The target is shikimate kinase from Helicobacter, in a sequence that may be one domain of the protein.

Target sequence: MMGIKSASTKDNIILIGFMGSGKSSIGEFLSRKISYDFIDSDKKISEITKLSISEIFHLYGEQYFRILEKDFITQYKNIKKHIIATGGGMPIFNDVRGMGKIFFLKADFEVLYHRICNTNTRPLLQNKQKTYEIFMQRQEKYHQSSDYIINANQSIEKITEDILKILNPSSDT

Starting binder, 64 residues: MKKFKSFEFFKKFFERNYDFIEREFGEDFAKEFREAFEELKKNPNSKEVYEKFKELFDLFLLLL

Predicted structure:
């Protein structure tokens, strides 16, 4: 039985970026367009442990959560035809290189903050400066961890088109 | 759905994670976050105090 070994984890698509960048929404939309399976890393860790992330921190602390992240990376590094949306901290606290083709969904802070406020409670408005500081601290690491940078100031459809063009550069239609 | 934790939950949460919070989010954020919880314990019926604490906790969770 030949040909099965031609599939590679290099074809996996890894979406990284700050909160509000659309990792899960774009990942779900893209997965339907190319018939890949979609995984959100934080959701998968919660499913495996049967605990919310806050419960993990309460029961076992941060170091245990980072072990779970490393285990996730090790396990999912070798699967095929997946789109993986990482938690915002996964590329900050772990080495995600080797999981697949890594796309940094980069957007302006104001765009991300607006999206966050529209999908979360208004109390985040009082912490905008702190959110901005953490945003600025993380941009270089996201950039260094990525193979491609995508303009995420755009619609889900346009972002998906940009990713597809990188994946299939000979396609003009 | 909405399974909010007791004050004992957050007491243990800070005991286990304060050093991490301070290291990765800065001393000022860590102090503000813990102080918001202490204020919530003193004023558990204040909507403004609850909203402040929830905001910091939600921000912490979103940045993990």
């Amino acid at each position: 039985m030949m040909g099965i070994k031609s599939a590679s984890t290099k074809d996996n698509i890894i979406l990284i970026g700050f909160m509000g960048s659309g990792k899960s929404s774009i990942g779900e939309f893209l997965s339907r367009k190319i018939s890949y399976d979609f995984i959100d890393s934080d959701k998968k860790i919660s499913e495996i442990t049967k605990l919310s992330i806050s419960e993990i921190f309460h029961l076992y602390g941060e170091q245990y959560f980072r072990i779970l992240e490393k285990d996730f990376i090790t396990q999912y590094k070798n699967i095929k035809k997946h789109i993986i949306a990482t938690g915002g901290g996964m590329p900050i606290f772990n080495d995600v290189r080797g999981m697949g083709k890594i796309f940094f969904l980069k957007a302006d802070f104001e765009v991300l903050y607006h999206r966050i406020c529209n999908t979360n409670t208004r109390p985040l408005l009082q912490n905008k400066q702190k959110t901005y500081e953490i945003f600025m601290q993380r941009q270089e690491k996201y950039h260094q961890s990525s193979d491609y940078i995508i303009n995420a100031n755009q619609s889900i459809e346009k972002i998906t088109e940009d990713i597809l063009k990188i994946l299939n550069p000979s396609s003009d239609t | 759905m909405k399974k909010f934790k007791s004050f004992e939950f957050f007491k243990k949460f800070f005991e286990r994670n304060y050093d991490f919070i301070e290291r990765e989010f800065g001393e000022d954020f860590a102090k503000e976050f813990r102080e918001a919880f202490e204020e919530l314990k003193k004023n558990p019926n204040s909507k403004e105090v609850y909203e402040k604490f929830k905001e910091l906790f939600d921000l912490f969770l979103l940045l993990l």

The structures and the binding outcomes described here were all computed, and none was measured.

## Design 1: F13->K

The first substitution was F13->K, in helix 1 of the binder. F13 lay against the target's F57, one aromatic ring against another. With lysine there, predicted affinity fell, and the starting sequence remained the parent. The model did not settle on a reliable pose, so K13's own contacts cannot be read. A likely reason is that a charged side chain is a poor replacement for a greasy ring beside F57.

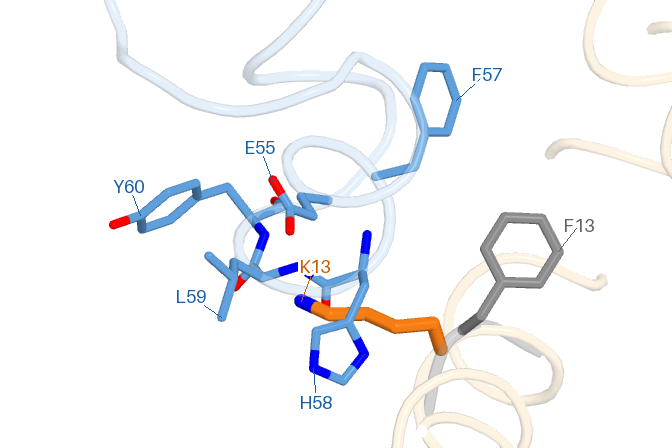
F13->K laid onto the earlier design's pose, with the old side chain in gray, the new one in orange and target residues E55, F57, H58, L59 and Y60 in blue. In every panel, a dashed line is a polar contact in that particular model; the text counts only contacts that most of the models share.

## Design 2: K5->Y and L61->M

This design paired K5->Y, in the loop before helix 1, with L61->M, in helix 3. K5 had formed a salt bridge with the target's E55, while L61 packed against the target's S54. Predicted affinity rose, and both substitutions were carried into the parent sequence. Y5 made only slight contact with S54, so the salt bridge was gone. M61 kept S54 and added the target's I53. The longer, flexible methionine may have helped by reaching more of the surface, but the two changes were never separated.

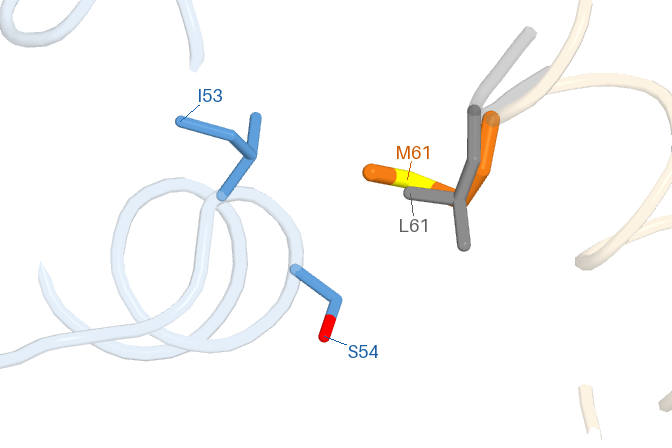
L61->M beside target residues I53 and S54.

## Design 3: F9->Y and R23->I

Both substitutions fell in helix 1. F9 packed against the target's S54, E55 and H58, and its backbone hydrogen-bonded to H58. R23 sat near the target's E62 with little real contact. With F9->Y and R23->I together, predicted affinity fell sharply, and the parent sequence stayed as it was. No reliable pose emerged, so there are no new contacts to interpret. Tyrosine's added hydroxyl may sit badly in a greasy contact, though the loss of R23's positive charge near E62 could also have contributed.

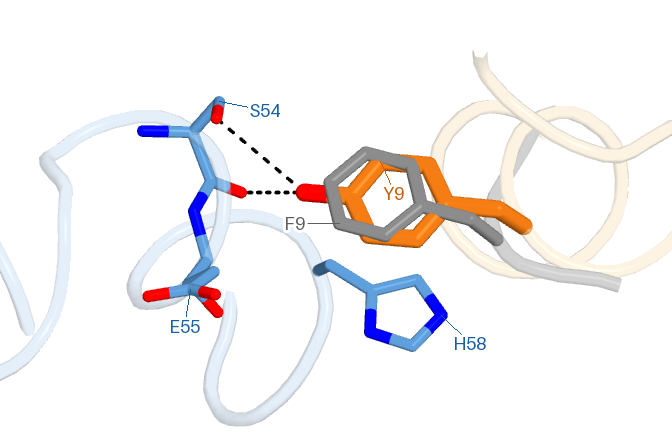
F9->Y beside target residues S54, E55 and H58.

## Design 4: L64->A

L64 is the binder's last residue. It packed on the target's F57, and its backbone hydrogen-bonded with the backbone of the target's G89. L64->A was made alone. Predicted affinity rose, and A64 joined the parent sequence. The alanine still touched F57, but its backbone now hydrogen-bonded to the target's R66 instead of G89. Nearby, the binder's M61 gained contact with F57 and its L59 with the target's K130. A smaller side chain may simply have let the chain end settle differently.

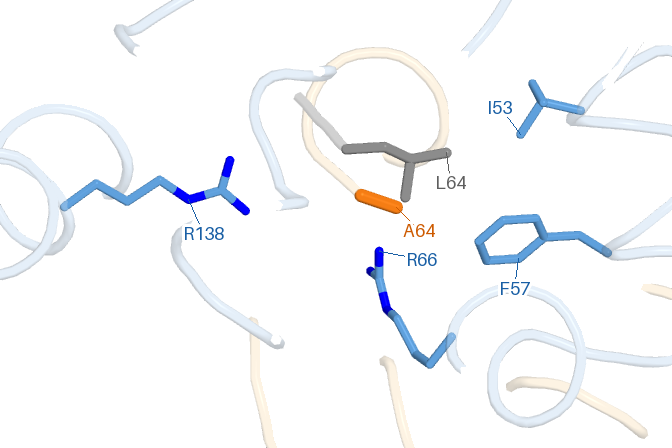
L64->A beside target residues I53, F57, R66 and R138.

## Design 5: F13->Y and L59->E

Here F13->Y in helix 1 was combined with L59->E in helix 3. In the parent, F13 packed on the target's F57 and H58, and L59 on the target's N127 and K130. Predicted affinity dropped a long way, and neither change was kept. Y13 held the same two neighbors. E59 hydrogen-bonded to N127 and T131 but lost its packing on K130. The new polar contacts evidently did not make up the difference, perhaps because glutamate gives up leucine's greasy surface.

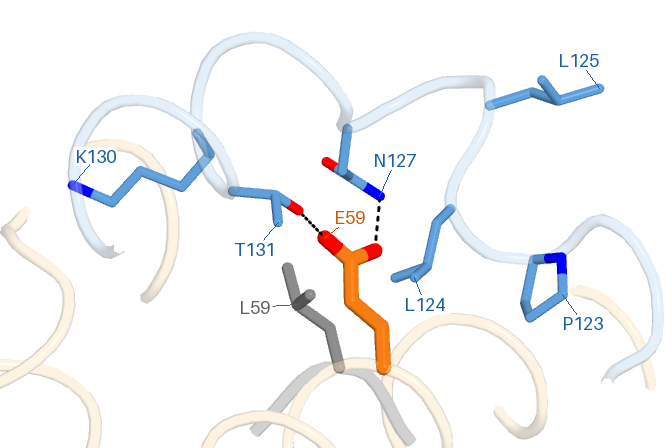
L59->E beside target residues P123, L124, L125, N127, K130 and T131.

## Design 6: F9->V and L59->E

L59->E was tried again, this time with F9->V. F9 packed on the target's E55 and H58 and hydrogen-bonded to H58 through its backbone, while L59 still lay on N127 and K130. The result was a large fall in predicted affinity, and the parent sequence did not change. V9 kept only its packing on H58, losing both E55 and the backbone hydrogen bond. E59 hydrogen-bonded to N127 but again lost K130. Valine's smaller side chain covers less surface than phenylalanine, which may be part of the cost, but the pair cannot be untangled.

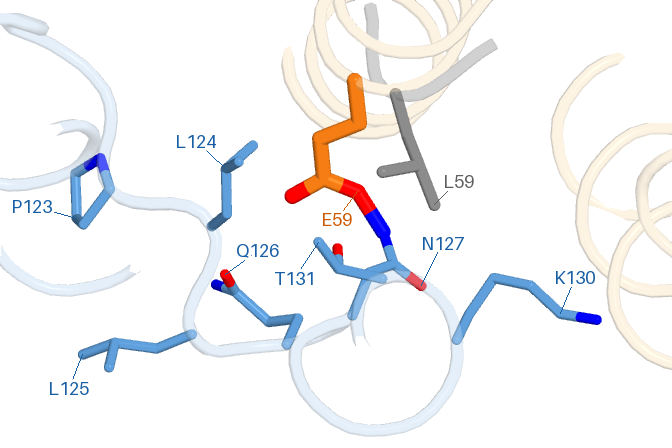
L59->E beside target residues P123, L124, L125, Q126, N127, K130 and T131.

## Design 7: F60->Y and L63->Y

Both positions are in helix 3. F60 packed on the target's F57. L63 touched the target's F18, M19, T131 and I134, with a backbone hydrogen bond to R138. Once F60->Y and L63->Y were in place, predicted affinity fell sharply, leaving the parent sequence unaltered. Y60 still met F57, but Y63 kept only I134 and the R138 hydrogen bond. The larger, more polar tyrosine probably fits poorly where leucine had reached four residues.

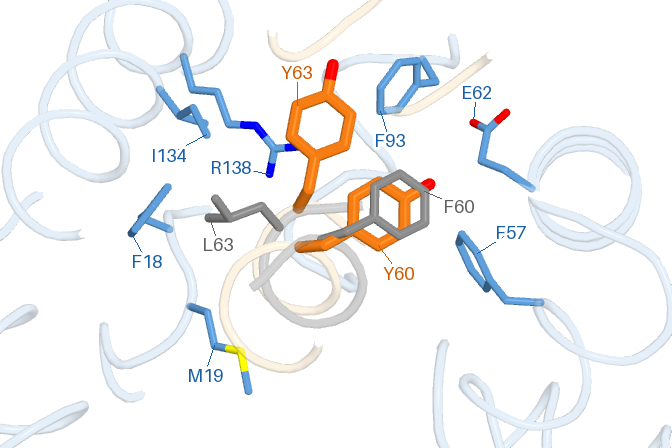
L63->Y and F60->Y beside target residues F18, M19, F57, E62, F93, I134 and R138.

## Design 8: K12->N and M61->F

K12, in helix 1, rested on the target's H58. M61, in helix 3, packed on the target's I53, S54 and F57. The design changed them to asparagine and phenylalanine. Predicted affinity fell, so K12 and M61 stayed in the parent sequence. Yet N12 still touched H58, and F61 touched the same three residues as methionine had. The contacts therefore do not explain the loss, nor do they show which substitution caused it.

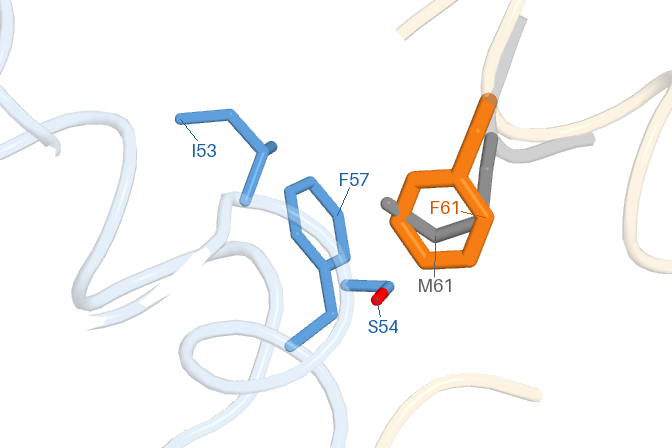
M61->F beside target residues I53, S54 and F57.

## Design 9: K2->R

K2 lies in the loop at the start of the binder and had no steady contact with the target. K2->R, made alone, swapped one positive charge for another. Predicted affinity was essentially unchanged, and K2 was retained. R2 only grazed the target's R122. With the charge preserved and so little contact on either side of the change, a small effect is unsurprising.

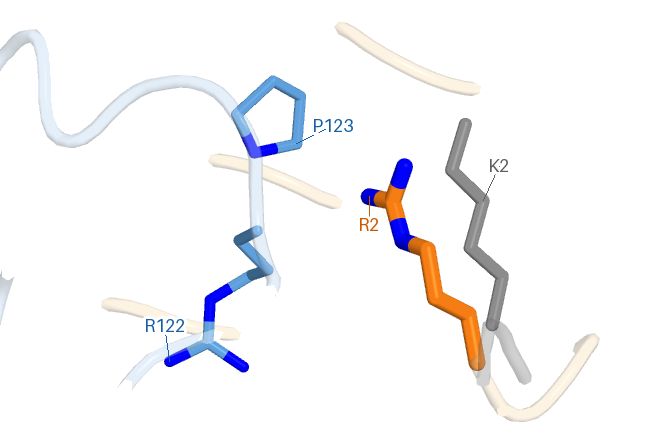
K2->R beside target residues R122 and P123.

## Design 10: R16->H and E55->D

R16, in helix 1, hydrogen-bonded through its side chain to the backbone of the target's H58 and packed on the target's L59. The binder's E55, in helix 3, only brushed the target's L124, Q126 and N127. The substitutions were R16->H and E55->D. Predicted affinity rose, and both entered the parent sequence. H16 hydrogen-bonded to the backbone of H58 and L59 while keeping its packing on L59. D55 formed a salt bridge with the target's R122. That pairing of opposite charges is a plausible source of the gain, but the two changes were not tested apart.

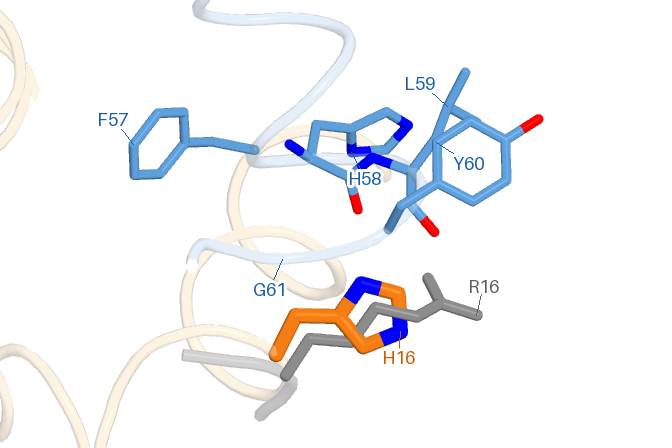
R16->H beside target residues F57, H58, L59, Y60 and G61.

## Design 11: F9->V and L62->A

F9->V returned, now with L62->A in helix 3. F9 had its packing on the target's E55 and H58 and its backbone hydrogen bond to H58; L62 packed on the target's M19, N120 and L124. Predicted affinity fell by a large margin, and the parent sequence was kept. V9 again touched only H58, and A62 only M19. Both changes replaced a large greasy side chain with a smaller one, and the lost contact probably accounts for much of the drop.

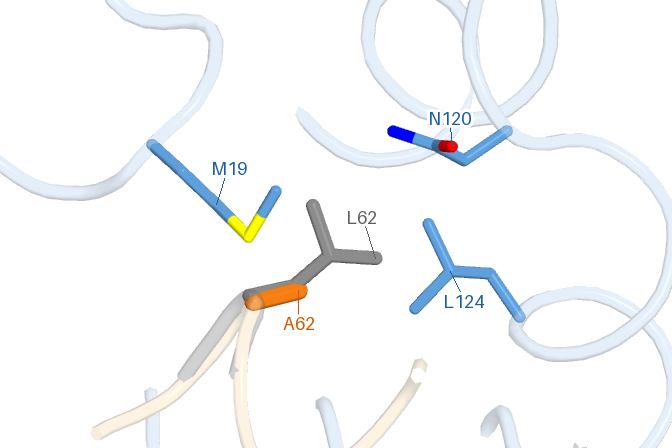
L62->A beside target residues M19, N120 and L124.

## Design 12: K2->R and F20->Y

K2 still made no steady contact. F20, in helix 1, packed on the target's E62 and F93. With K2->R and F20->Y, predicted affinity fell, and neither was adopted. R2 barely met the target's N120. Y20 kept E62 and F93 and even gained a hydrogen bond to the target's R66. Since K2->R alone had made almost no difference in an earlier parent, F20->Y is the likelier cause, though its contacts do not show why.

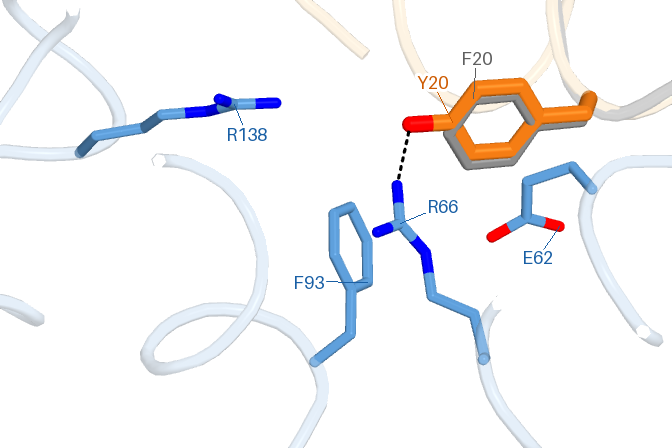
F20->Y beside target residues E62, R66, F93 and R138.

## Design 13: H16->K and F20->Y

F20->Y was next joined by H16->K. H16 hydrogen-bonded to the backbone of the target's H58 and L59 and packed on L59; F20 packed on E62 and F93. Predicted affinity declined, and H16 and F20 both stayed. K16 lost those hydrogen bonds but packed on the target's L59, Y60 and G61. Y20 repeated its hydrogen bond to R66. That extra bond again came without a gain, perhaps because tyrosine's hydroxyl carries a cost in this largely greasy spot.

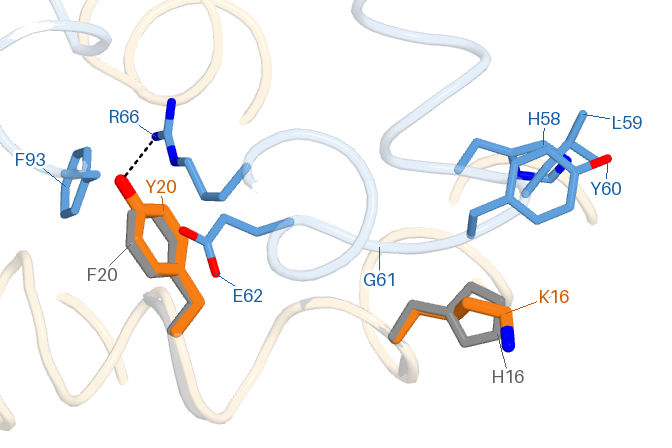
H16->K and F20->Y beside target residues H58, L59, Y60, G61, E62, R66 and F93.

## Design 14: L63->I

L63->I was a single change in helix 3, between two greasy side chains of equal size. L63 touched the target's F18, M19, T131 and I134, with its backbone hydrogen-bonded to R138. Predicted affinity stayed about level, and leucine was kept. I63 lost F18 but held the other three residues and the hydrogen bond. The close match in size and greasiness probably explains why so little changed.

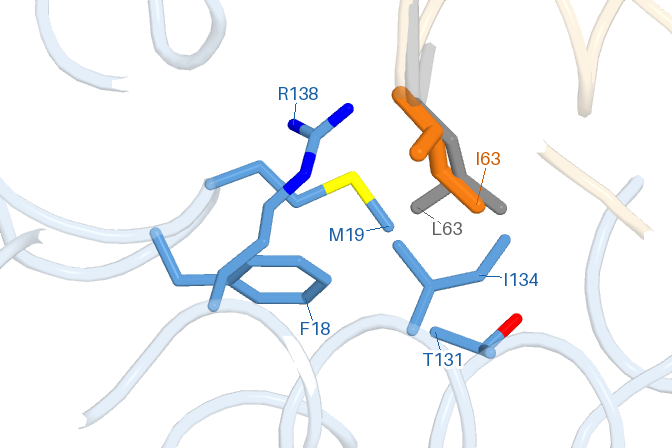
L63->I beside target residues F18, M19, T131, I134 and R138.

## Design 15: F9->V and F20->Y

Two helix 1 substitutions met here, F9->V and F20->Y. F9 held the target's E55 and H58, including the backbone hydrogen bond to H58, and F20 held E62 and F93. Predicted affinity fell steeply, and the parent sequence stood. V9 was left with H58 packing alone, while Y20 once more added a hydrogen bond to R66. The loss of phenylalanine's bulk at position 9 is a reasonable suspect, with F20->Y perhaps adding to it.

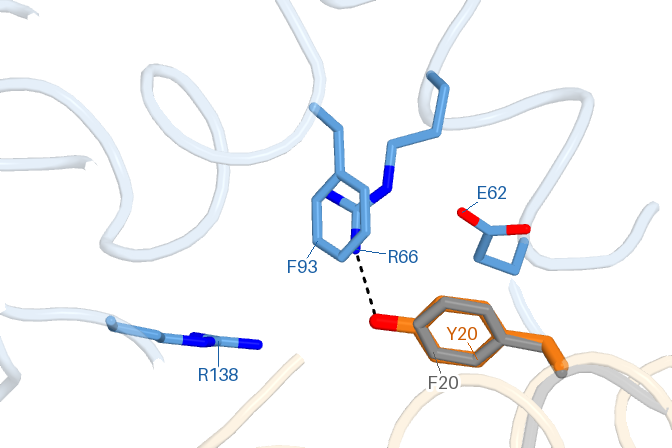
F20->Y beside target residues E62, R66, F93 and R138.

## Design 16: K12->S and H16->K

K12 packed on the target's H58. H16, on the same helix, hydrogen-bonded to the backbone of H58 and L59 and packed on L59. After K12->S and H16->K, predicted affinity hardly moved, and the parent sequence was not replaced. S12 hydrogen-bonded to the backbone of H58, and K16 packed on the target's L59 and Y60. One new polar contact may have offset those lost at position 16.

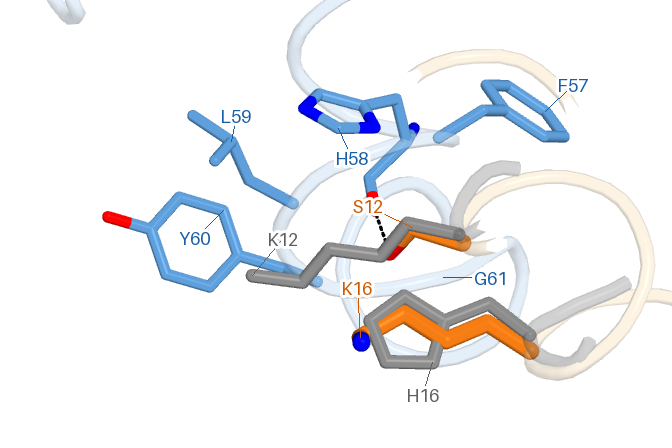
H16->K and K12->S beside target residues F57, H58, L59, Y60 and G61.

## Design 17: F33->M and L62->A

F33, in helix 2, had no steady contact with the target, whereas L62 packed on M19, N120 and L124. The substitutions were F33->M and L62->A. Predicted affinity fell, and both original residues remained. M33 made no steady contact either, and A62 kept only M19. The shorter alanine's lost packing is the more visible explanation, although F33->M could have affected the binder itself.

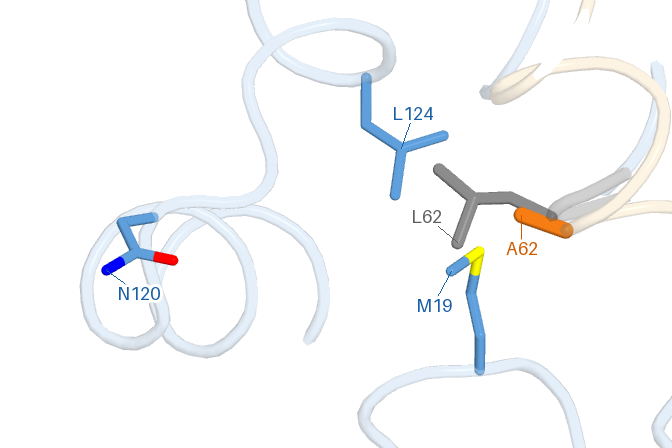
L62->A beside target residues M19, N120 and L124.

## Design 18: K12->S and K52->R

K12->S came back, paired with K52->R in helix 3. K12 packed on H58, and K52 had no steady contact with the target. Predicted affinity was nearly the same as the parent's, which was left as it stood. S12 again hydrogen-bonded to the backbone of H58, and R52 remained without steady contact. Serine's small polar side chain seems able to stand in for lysine at this position.

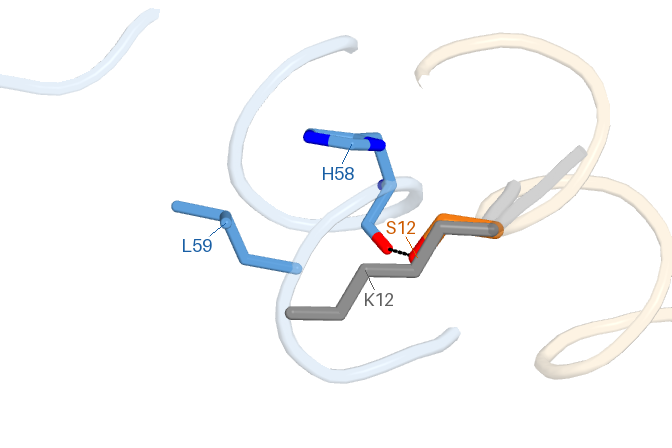
K12->S beside target residues H58 and L59.

## The best design

The best design was the parent sequence left by design 10. It carries K5->Y, R16->H, E55->D, L61->M and L64->A, and its predicted affinity is far above that of the starting binder.

Final binder: MKKFYSFEFFKKFFEHNYDFIEREFGEDFAKEFREAFEELKKNPNSKEVYEKFKDLFDLFMLLA

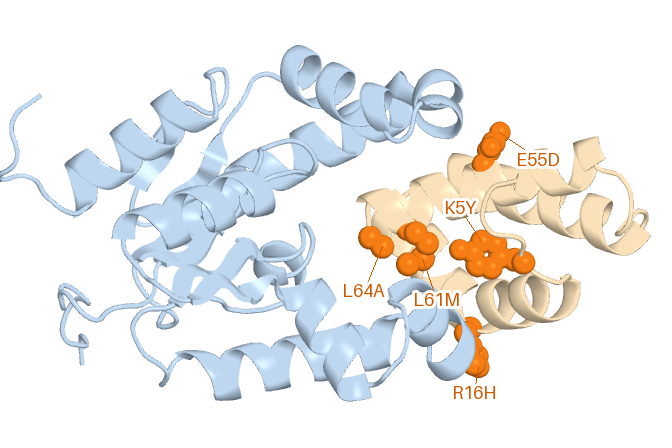
The whole final complex, with the target in pale blue, the binder in pale orange and the side chains that differ from the start as orange spheres.

## What this target wants from a binder

The predictions favor a greasy face built from helices 1 and 3. On helix 1, F9, F13 and F20 cover the target's E55, F57, H58, E62 and F93, and phenylalanine is the favored choice at each. Lysine at 13 lowered predicted affinity on its own. Valine or tyrosine at 9 and tyrosine at 20 appeared only in designs that fell, though always with a second change.

On helix 3, leucine is favored at 59 and 62, where glutamate and alanine respectively accompanied losses. Position 63 accepts leucine or isoleucine, while tyrosine, tested beside F60->Y, came with a sharp fall. Methionine at 61 suits the patch around I53, S54 and F57, and alanine is favored at the chain end.

Polar groups look most useful at the edges. Aspartate at 55 can pair with the target's R122, and histidine at 16 can reach the backbone of H58 and L59, but their shared gain was never divided. Position 12 tolerates serine. The main things to avoid are charge or extra polarity within the greasy face and shortened side chains at 9 and 62. A new hydrogen bond there, as at 20 or 59, did not bring a predicted gain.